# Swaps in a minibinder against a TACK group nucleotidyltransferase domain

The target is a nucleotidyltransferase domain-containing protein from the TACK group.

Target sequence: MEVVRRRAAERRRVVEEARRWASSLSFKATAILVGSYARGDFNKWSDVDVLLITGELGGGPLERLRKVEAPPGYEVIVWTPEEFALLLKKGNPLALEAARSGVFLRDDYGLSSSPELRARSESPGSGSAKRVRSEA

Starting binder: MSEELKILYKERDILHKLTKAQQKIVQKIIQSGFKTVSEEEYEKQKKIAEFLMEMSMKTLDKIEEAKKQ

Folding the sequences together gives this model.
Amino acid sequence: MEVVRRRAAERRRVVEEARRWASSLSFKATAILVGSYARGDFNKWSDVDVLLITGELGGGPLERLRKVEAPPGYEVIVWTPEEFALLLKKGNPLALEAARSGVFLRDDYGLSSSPELRARSESPGSGSAKRVRSEA
Amino acid sequence: MSEELKILYKERDILHKLTKAQQKIVQKIIQSGFKTVSEEEYEKQKKIAEFLMEMSMKTLDKIEEAKKQ
Repeated sequence: MEVVRRRAAERRRVVEEARRWASSLSFKATAILVGSYARGDFNKWSDVDVLLITGELGGGPLERLRKVEAPPGYEVIVWTPEEFALLLKKGNPLALEAARSGVFLRDDYGLSSSPELRARSESPGSGSAKRVRSEA
Repeated sequence: MSEELKILYKERDILHKLTKAQQKIVQKIIQSGFKTVSEEEYEKQKKIAEFLMEMSMKTLDKIEEAKKQ
């Protein structure tokens, strides 16, 4: 069906663009696409939601965000690797979403294969196959 | 599931929604180059973000404790 093919092509275009953006960052980072584009339930008004994980920007979350230049329509949240680990352990909804349905754009920290992420990604609808497909 | 856990999960989900909304506000301020908002309003948003994170962490801690009984 043409609608299905156009949606798949649009999602692929967004993911490819997001990977190029993530690869352009000059610091060590893991970047995970989350939200509607990661799940596949996006519409024409959807933001491109990215969880950016890096220890190289310093400051609090908002100070880190101020240092990241993202394209229009992107919504970026910047955590340190330590913050991601803690929030995942505690069941933070964004961290769980990243583990369960996230699409890895860049993975300098090797988080897609970490035992902690695997433990939380094994909920219904998640699987280890996502980690293989998400690695660069 | 206990009634306490049901309430805590609702609180967690509300805080998550508020955090997402607040992050969108901050990102728009940054992208505008502060043309529409003062530095004072941005500092207010930073305090709100800190409060939401603190409350989120407390709620998650309460959930963990409630699971243990």

Every structure and outcome here comes from computational prediction, not from measurement.

## 1. H16I

H16I ranks far lower than the starting design and is dropped. In helix 1, the binder's H16 rests against target P93 and L94. With isoleucine there, the binder cannot be placed reliably, so there are no new contacts to compare. A β-branched, nonpolar side chain may be a poor substitute for the flat, polar ring.

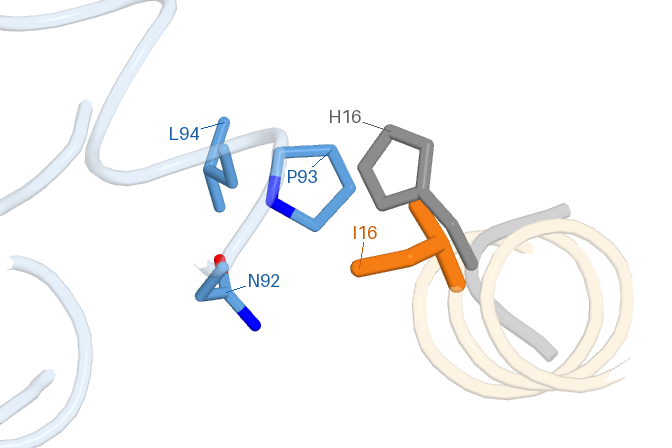
H16I, with the old side chain in gray, the new one in orange and target N92, P93 and L94 in blue. Each close-up shows one of several predicted models, with close polar atoms joined by dashes; the text counts only contacts that most of the models share.

## 2. T19I

T19I is predicted to improve binding, and this candidate becomes the best design so far. Neither residue at this helix 1 position touches the target consistently. Elsewhere, binder A49 and M53 lose their packing against target L62 and L87, respectively. The contacts do not explain the gain, though isoleucine's greater helix propensity might contribute.

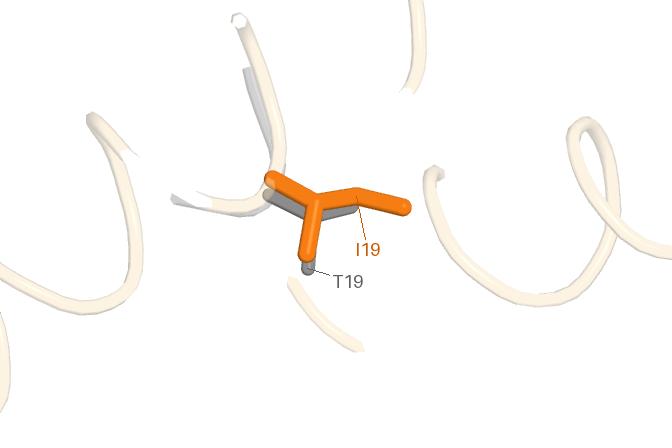
T19I, with no target residue near enough to be drawn.

## 3. Q23H

With Q23H, predicted binding is stronger, and the swap is kept alongside T19I. Binder Q23, in helix 1, hydrogen-bonds to the backbone of target V76 and lies against I77. Histidine preserves both contacts and adds packing against E75. Its ring plausibly covers more of this target strand while still offering a polar group to the backbone.

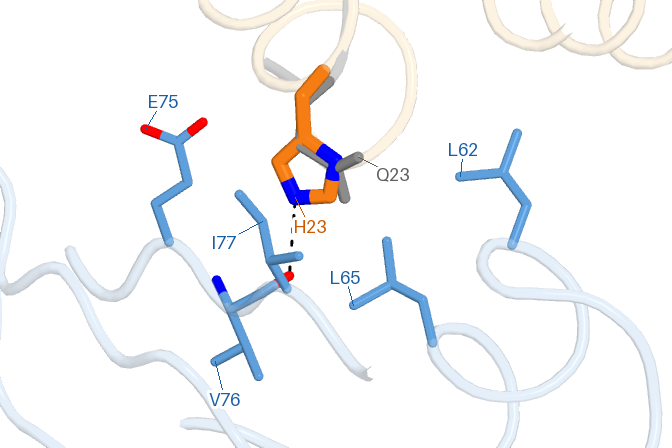
Q23H beside target L62, L65, E75, V76 and I77.

## 4. R12L, H16K, K67E

Together, R12L, H16K and K67E rank far lower than the best design so far, and none is kept. Binder L12 touches target P93, as arginine does. Binder K16 retains P93 but trades L94 for a salt bridge with target E97. Position 67, in helix 2, has no steady contact either way, while binder E64 gains a salt bridge to target K90. The new charge pairs do not rescue the candidate, and no single swap can be blamed.

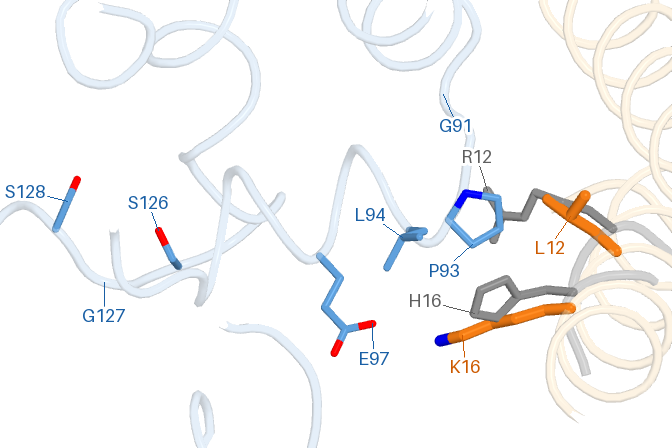
R12L and H16K with nearby target residues, including P93, L94 and E97.

## 5. Y9M, H16L, F34Q

The combination of Y9M, H16L and F34Q is predicted to impair binding greatly and is discarded. Binder position 9 stays off the interface, and L16 keeps histidine's contacts with target P93 and L94. In the binder's loop, Q34 loses the packing of F34 against target R66, and binder H23 also slips off target E75. These losses may matter, but the effects of the swaps cannot be separated.

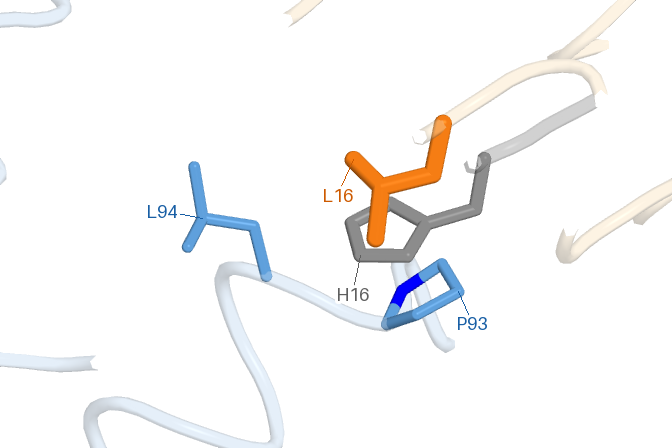
H16L next to target P93 and L94.

## 6. R12K, H23I, F34K

A candidate carrying R12K, H23I and F34K ranks lower and is set aside. Binder K12 still meets target P93. I23 keeps target I77 but loses E75 and the hydrogen bond to V76, which its side chain cannot make. K34 replaces aromatic packing with a positive charge near target R66, probably a repulsive pairing.

Elsewhere, binder K24 gains a salt bridge to target E75, binder E50 approaches the like-charged target E63, and binder V26 leaves target L62. Several of these changes could share in the decline.

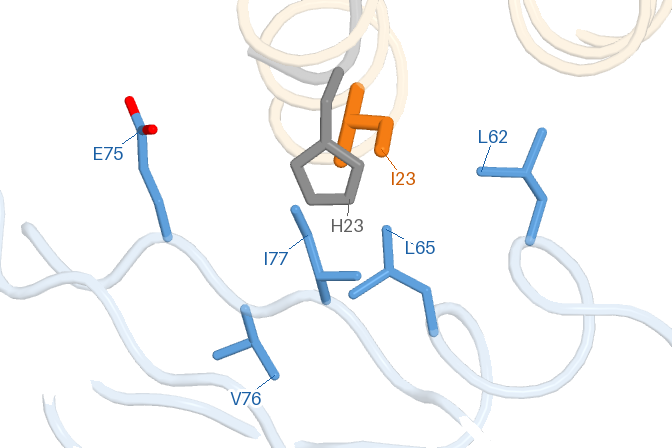
H23I among target L62, L65, E75, V76 and I77.

## 7. Q31Y

Q31Y leaves predicted binding about the same and is not adopted. Binder Q31, late in helix 1, only grazes target Y74. Tyrosine reaches a target loop, hydrogen-bonding to the V68 backbone and leaning on A70. These added contacts bring no evident benefit.

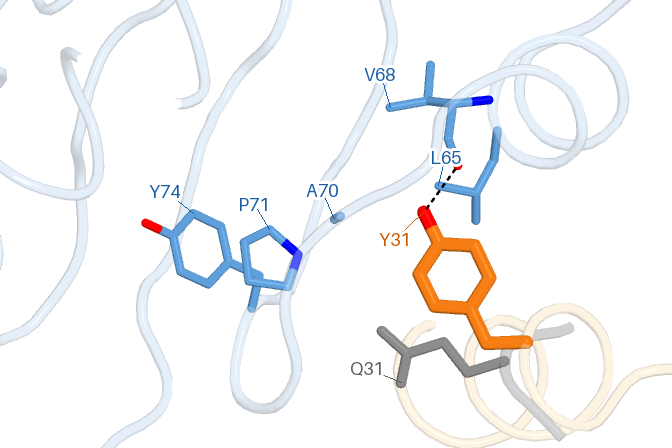
Q31Y with target L65, V68, A70, P71 and Y74.

## 8. R12M

R12M is predicted to impair binding, so arginine stays. Both side chains reach from helix 1 to target P93, and the contacts alone do not account for the drop. Because the swap is made by itself, it suggests that arginine's charge or long polar tip contributes something beyond packing.

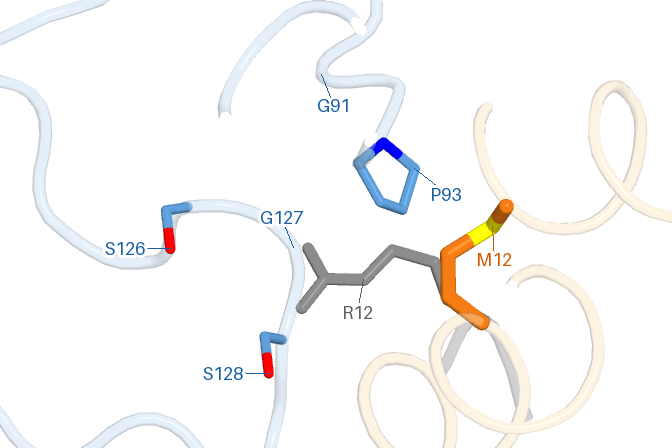
R12M near target G91, P93 and S126 to S128.

## 9. R12Q, K24I, K67I

With R12Q, K24I and K67I, the candidate ranks far lower and is dropped. It has no reliable modelled placement on the target. The swaps remove binder R12, which lies on target P93, and binder K24, which forms a salt bridge with target D47 and touches E75. Binder K67 has no steady partner. Losing positive charge at the interface is a plausible cause, though no swap is isolated.

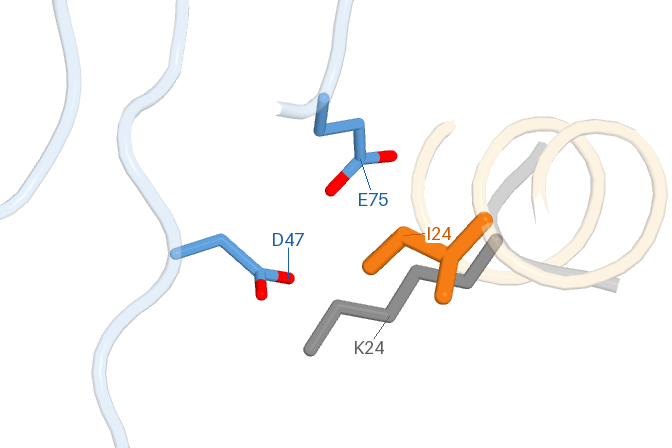
K24I near target D47 and E75, with the variant laid onto the earlier design's pose.

## 10. E54Y

E54Y makes no appreciable difference to the ranking, and glutamate stays. Neither side chain at this helix 2 position engages the target steadily, which fits the tolerance for exchanging a charge for an aromatic ring.

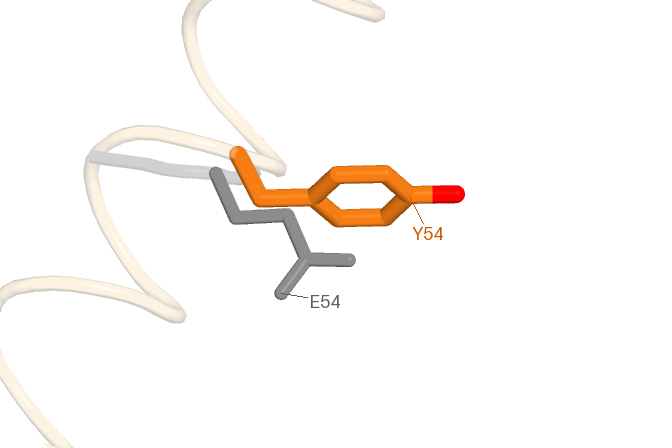
E54Y, with no target residue within drawing distance.

## 11. H16Q, F34Y, K67R

After H16Q, F34Y and K67R, predicted binding is essentially unchanged, and the swaps are not carried forward. Binder Q16 keeps target P93, loses L94 and hydrogen-bonds to N92. Y34 preserves the packing against target R66 and adds a hydrogen bond to it, while position 67 remains unengaged. Binder Y42 gains a hydrogen bond to the target L62 backbone, and binder K24 stops packing against target E75. The swaps may be tolerated because each conserves polarity, aromaticity or charge, although gains and losses could also cancel.

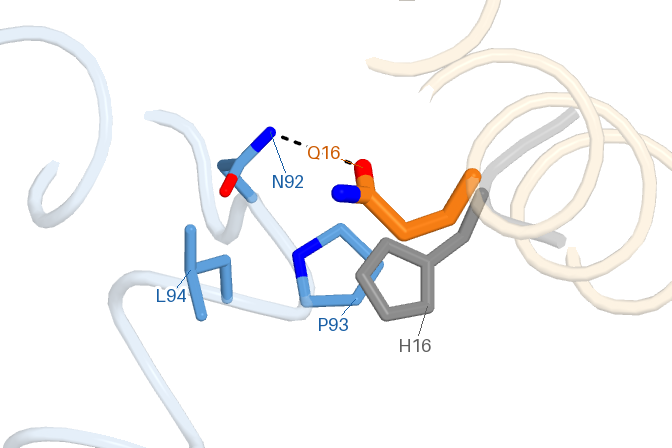
H16Q beside target N92, P93 and L94.

## 12. E39D

The E39D candidate ranks about level with the best design so far and is not kept. Binder E39, in helix 2, forms a salt bridge with target R66, which the shorter aspartate does not maintain. That bridge therefore seems to contribute little.

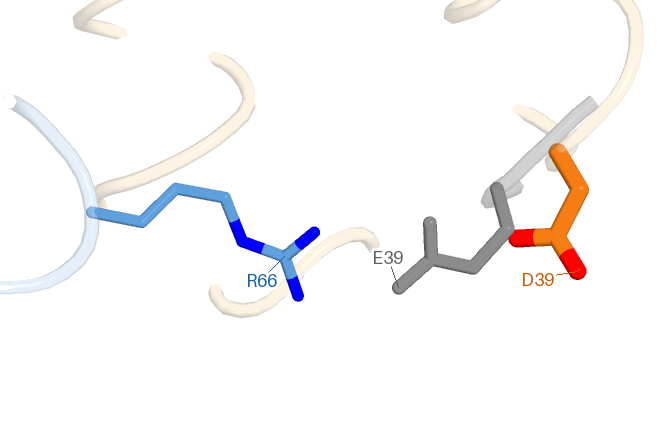
E39D and target R66.

## 13. H23N, A49L, E54Y

H23N, A49L and E54Y together give weaker predicted binding and are discarded. Binder N23 holds target I77 but loses E75 and the hydrogen bond to the V76 backbone. L49 settles against target L62, which alanine hardly reaches, and Y54 has no steady contact. Binder E64 gains a salt bridge to target K90, while binder L60 loses target G91. Since E54Y alone is neutral and L49 adds packing, H23N is the likeliest cause, though it is not tested alone.

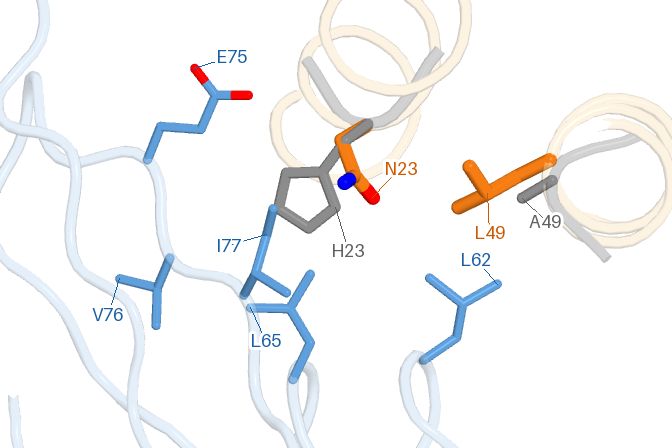
H23N and A49L with target L62, L65, E75, V76 and I77.

## 14. L60M

L60M ranks lower, so leucine is retained. From helix 2, binder L60 fits against target K90, G91 and N92, where a helix runs into a loop. Methionine keeps K90 and N92 but loses G91. The branched leucine probably fills this spot better than a slimmer, more flexible chain.

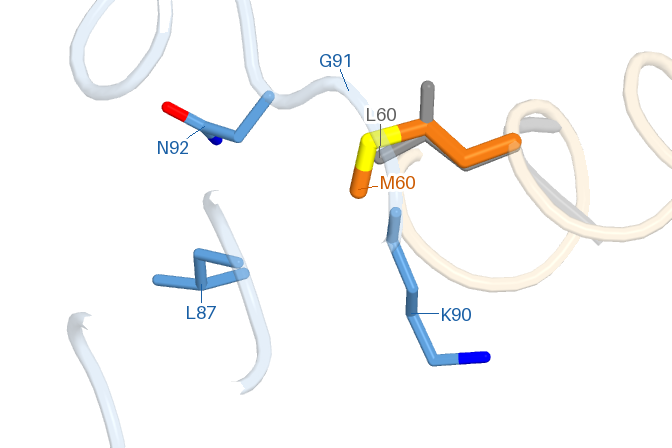
L60M beside target L87, K90, G91 and N92.

## 15. M57L

With M57L, predicted binding holds roughly steady, and the swap is not taken up. Binder M57, in helix 2, lies against target L87 and K90, whereas leucine only brushes them. Close packing here appears less important than at binder position 60.

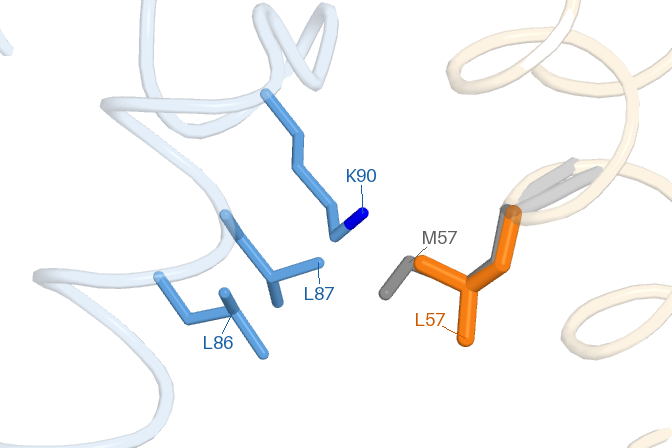
M57L near target L86, L87 and K90.

## 16. R12L

On its own, R12L weakens predicted binding and is dropped. Leucine retains the contact with target P93, so lost packing is not the evident cause. As with methionine, a nonpolar side chain seems unable to supply all that arginine does.

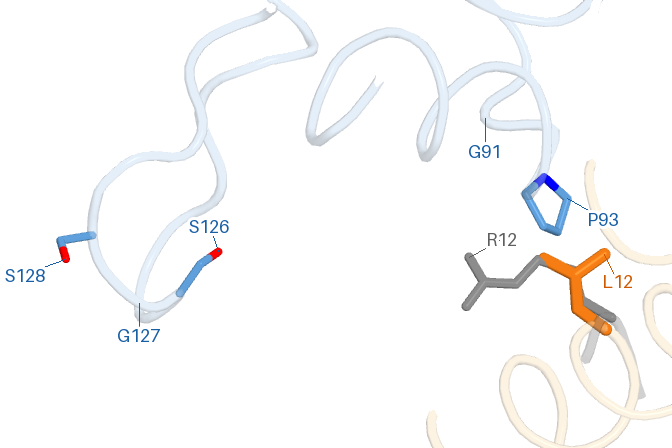
R12L with target G91, P93 and S126 to S128.

## 17. Q31R, A49F, M55V

The candidate with Q31R, A49F and M55V ranks higher and becomes the best design so far. Binder R31 trades a glancing contact with target Y74 for equally light ones with L65, V68, A70 and V76. In helix 2, F49 packs against target L62, which alanine scarcely touches, and position 55 has no steady contact before or after. Covering the hydrophobic L62 with a large ring is a reasonable explanation, but the gain belongs to the swaps as a group.

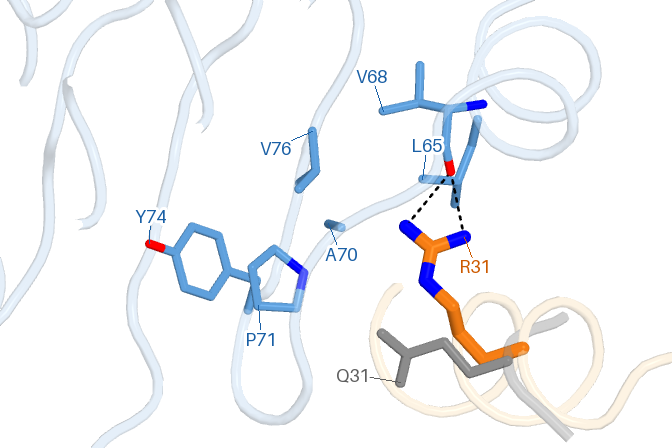
Q31R among target L65, V68, A70, P71, Y74 and V76.

## 18. L60D

L60D is predicted to impair binding severely and is rejected. Aspartate still touches target K90 but loses G91 and N92, and it forms no salt bridge with the lysine. A short, charged side chain probably leaves the site underfilled and is costly to remove from water.

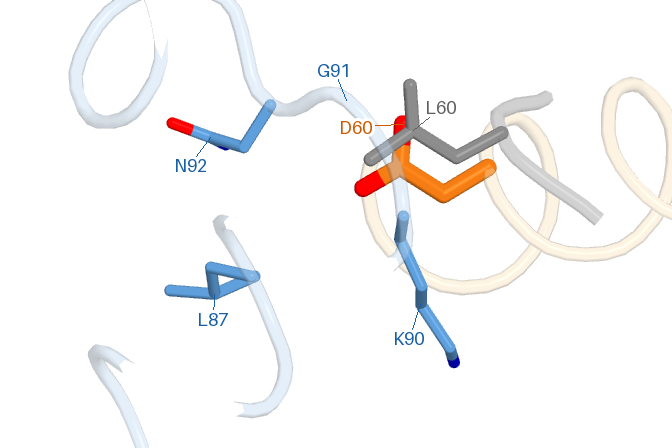
L60D next to target L87, K90, G91 and N92.

## 19. H23Y, Q27E, L60A

With H23Y, Q27E and L60A, predicted binding is much weaker, and none is kept. Binder Y23 retains target I77 and the V76 backbone bond and adds packing against L62, L65 and V76. However, it loses the packing and hydrogen bond that H23 now makes with target E75.

In helix 1, binder E27 keeps glutamine's packing against target L65 and E75 and its bond to the V76 backbone, but loses the Y74 backbone bond and brings a negative charge close to E75. Binder A60 gives up target G91 and N92 and only skims K90. Any of the swaps could contribute to the fall.

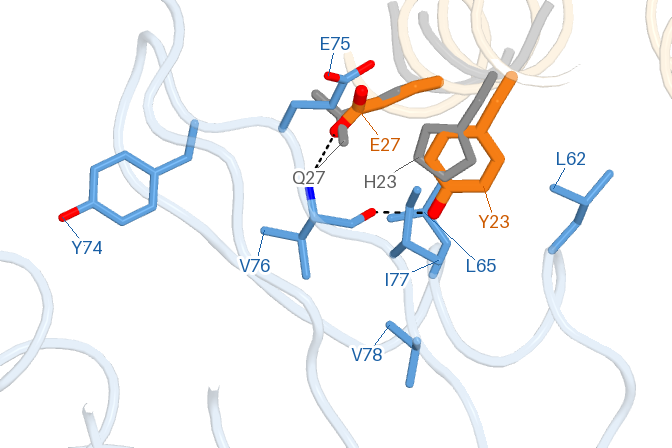
H23Y and Q27E with target L62, L65 and Y74 to V78.

## The resulting design

The best design overall is candidate 17, which carries T19I, Q23H, Q31R, A49F and M55V. It ranks far higher than the start, and its interface is predicted with confidence.

Final binder: MSEELKILYKERDILHKLIKAQHKIVQKIIRSGFKTVSEEEYEKQKKIFEFLMEVSMKTLDKIEEAKKQ

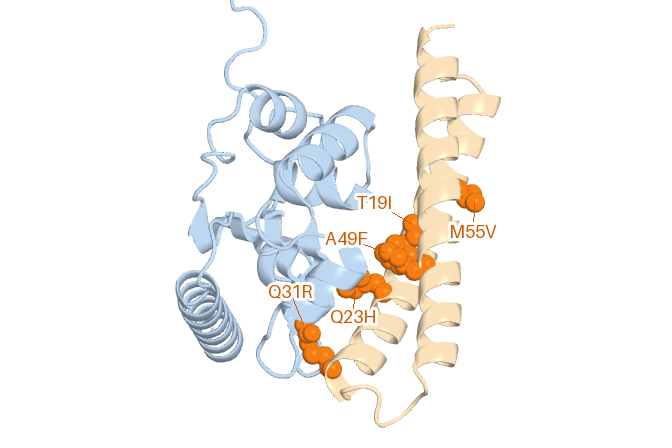
The whole final complex, with the target in pale blue, the binder in pale orange and side chains that differ from the start as orange spheres.

## What this target wants from a binder

Along the target strand from Y74 to I77, the predictions favor side chains that both pack and hydrogen-bond. Binder H23 bonds to target E75 and the V76 backbone, and binder Q27 to the Y74 and V76 backbones, while binder K24 pairs with the acidic target D47 and E75. Near target P93, they favor arginine at binder position 12 and histidine at 16, where glutamine may also serve.

Hydrophobic packing carries much of the rest. Binder V26 and F49 cover target L62, binder I30 meets target L65 and R66, and an aromatic ring at binder position 34 also lies on R66. Leucine is preferred at binder position 60, against target K90 to N92, while nearby position 57 accepts methionine or leucine. Binder K46 and D61 form salt bridges with target E63 and K90, respectively, though their value is untested. Isoleucine is favored over threonine at binder position 19 despite having no steady contact.

The predictions argue against isoleucine at binder position 16, methionine or leucine at 12, and methionine or especially aspartate at 60. With less certainty, since the evidence comes from combined swaps, they disfavor giving up hydrogen bonds at binder position 23 and placing like charges beside target R66 or E75. An added contact or salt bridge does not by itself ensure stronger predicted binding.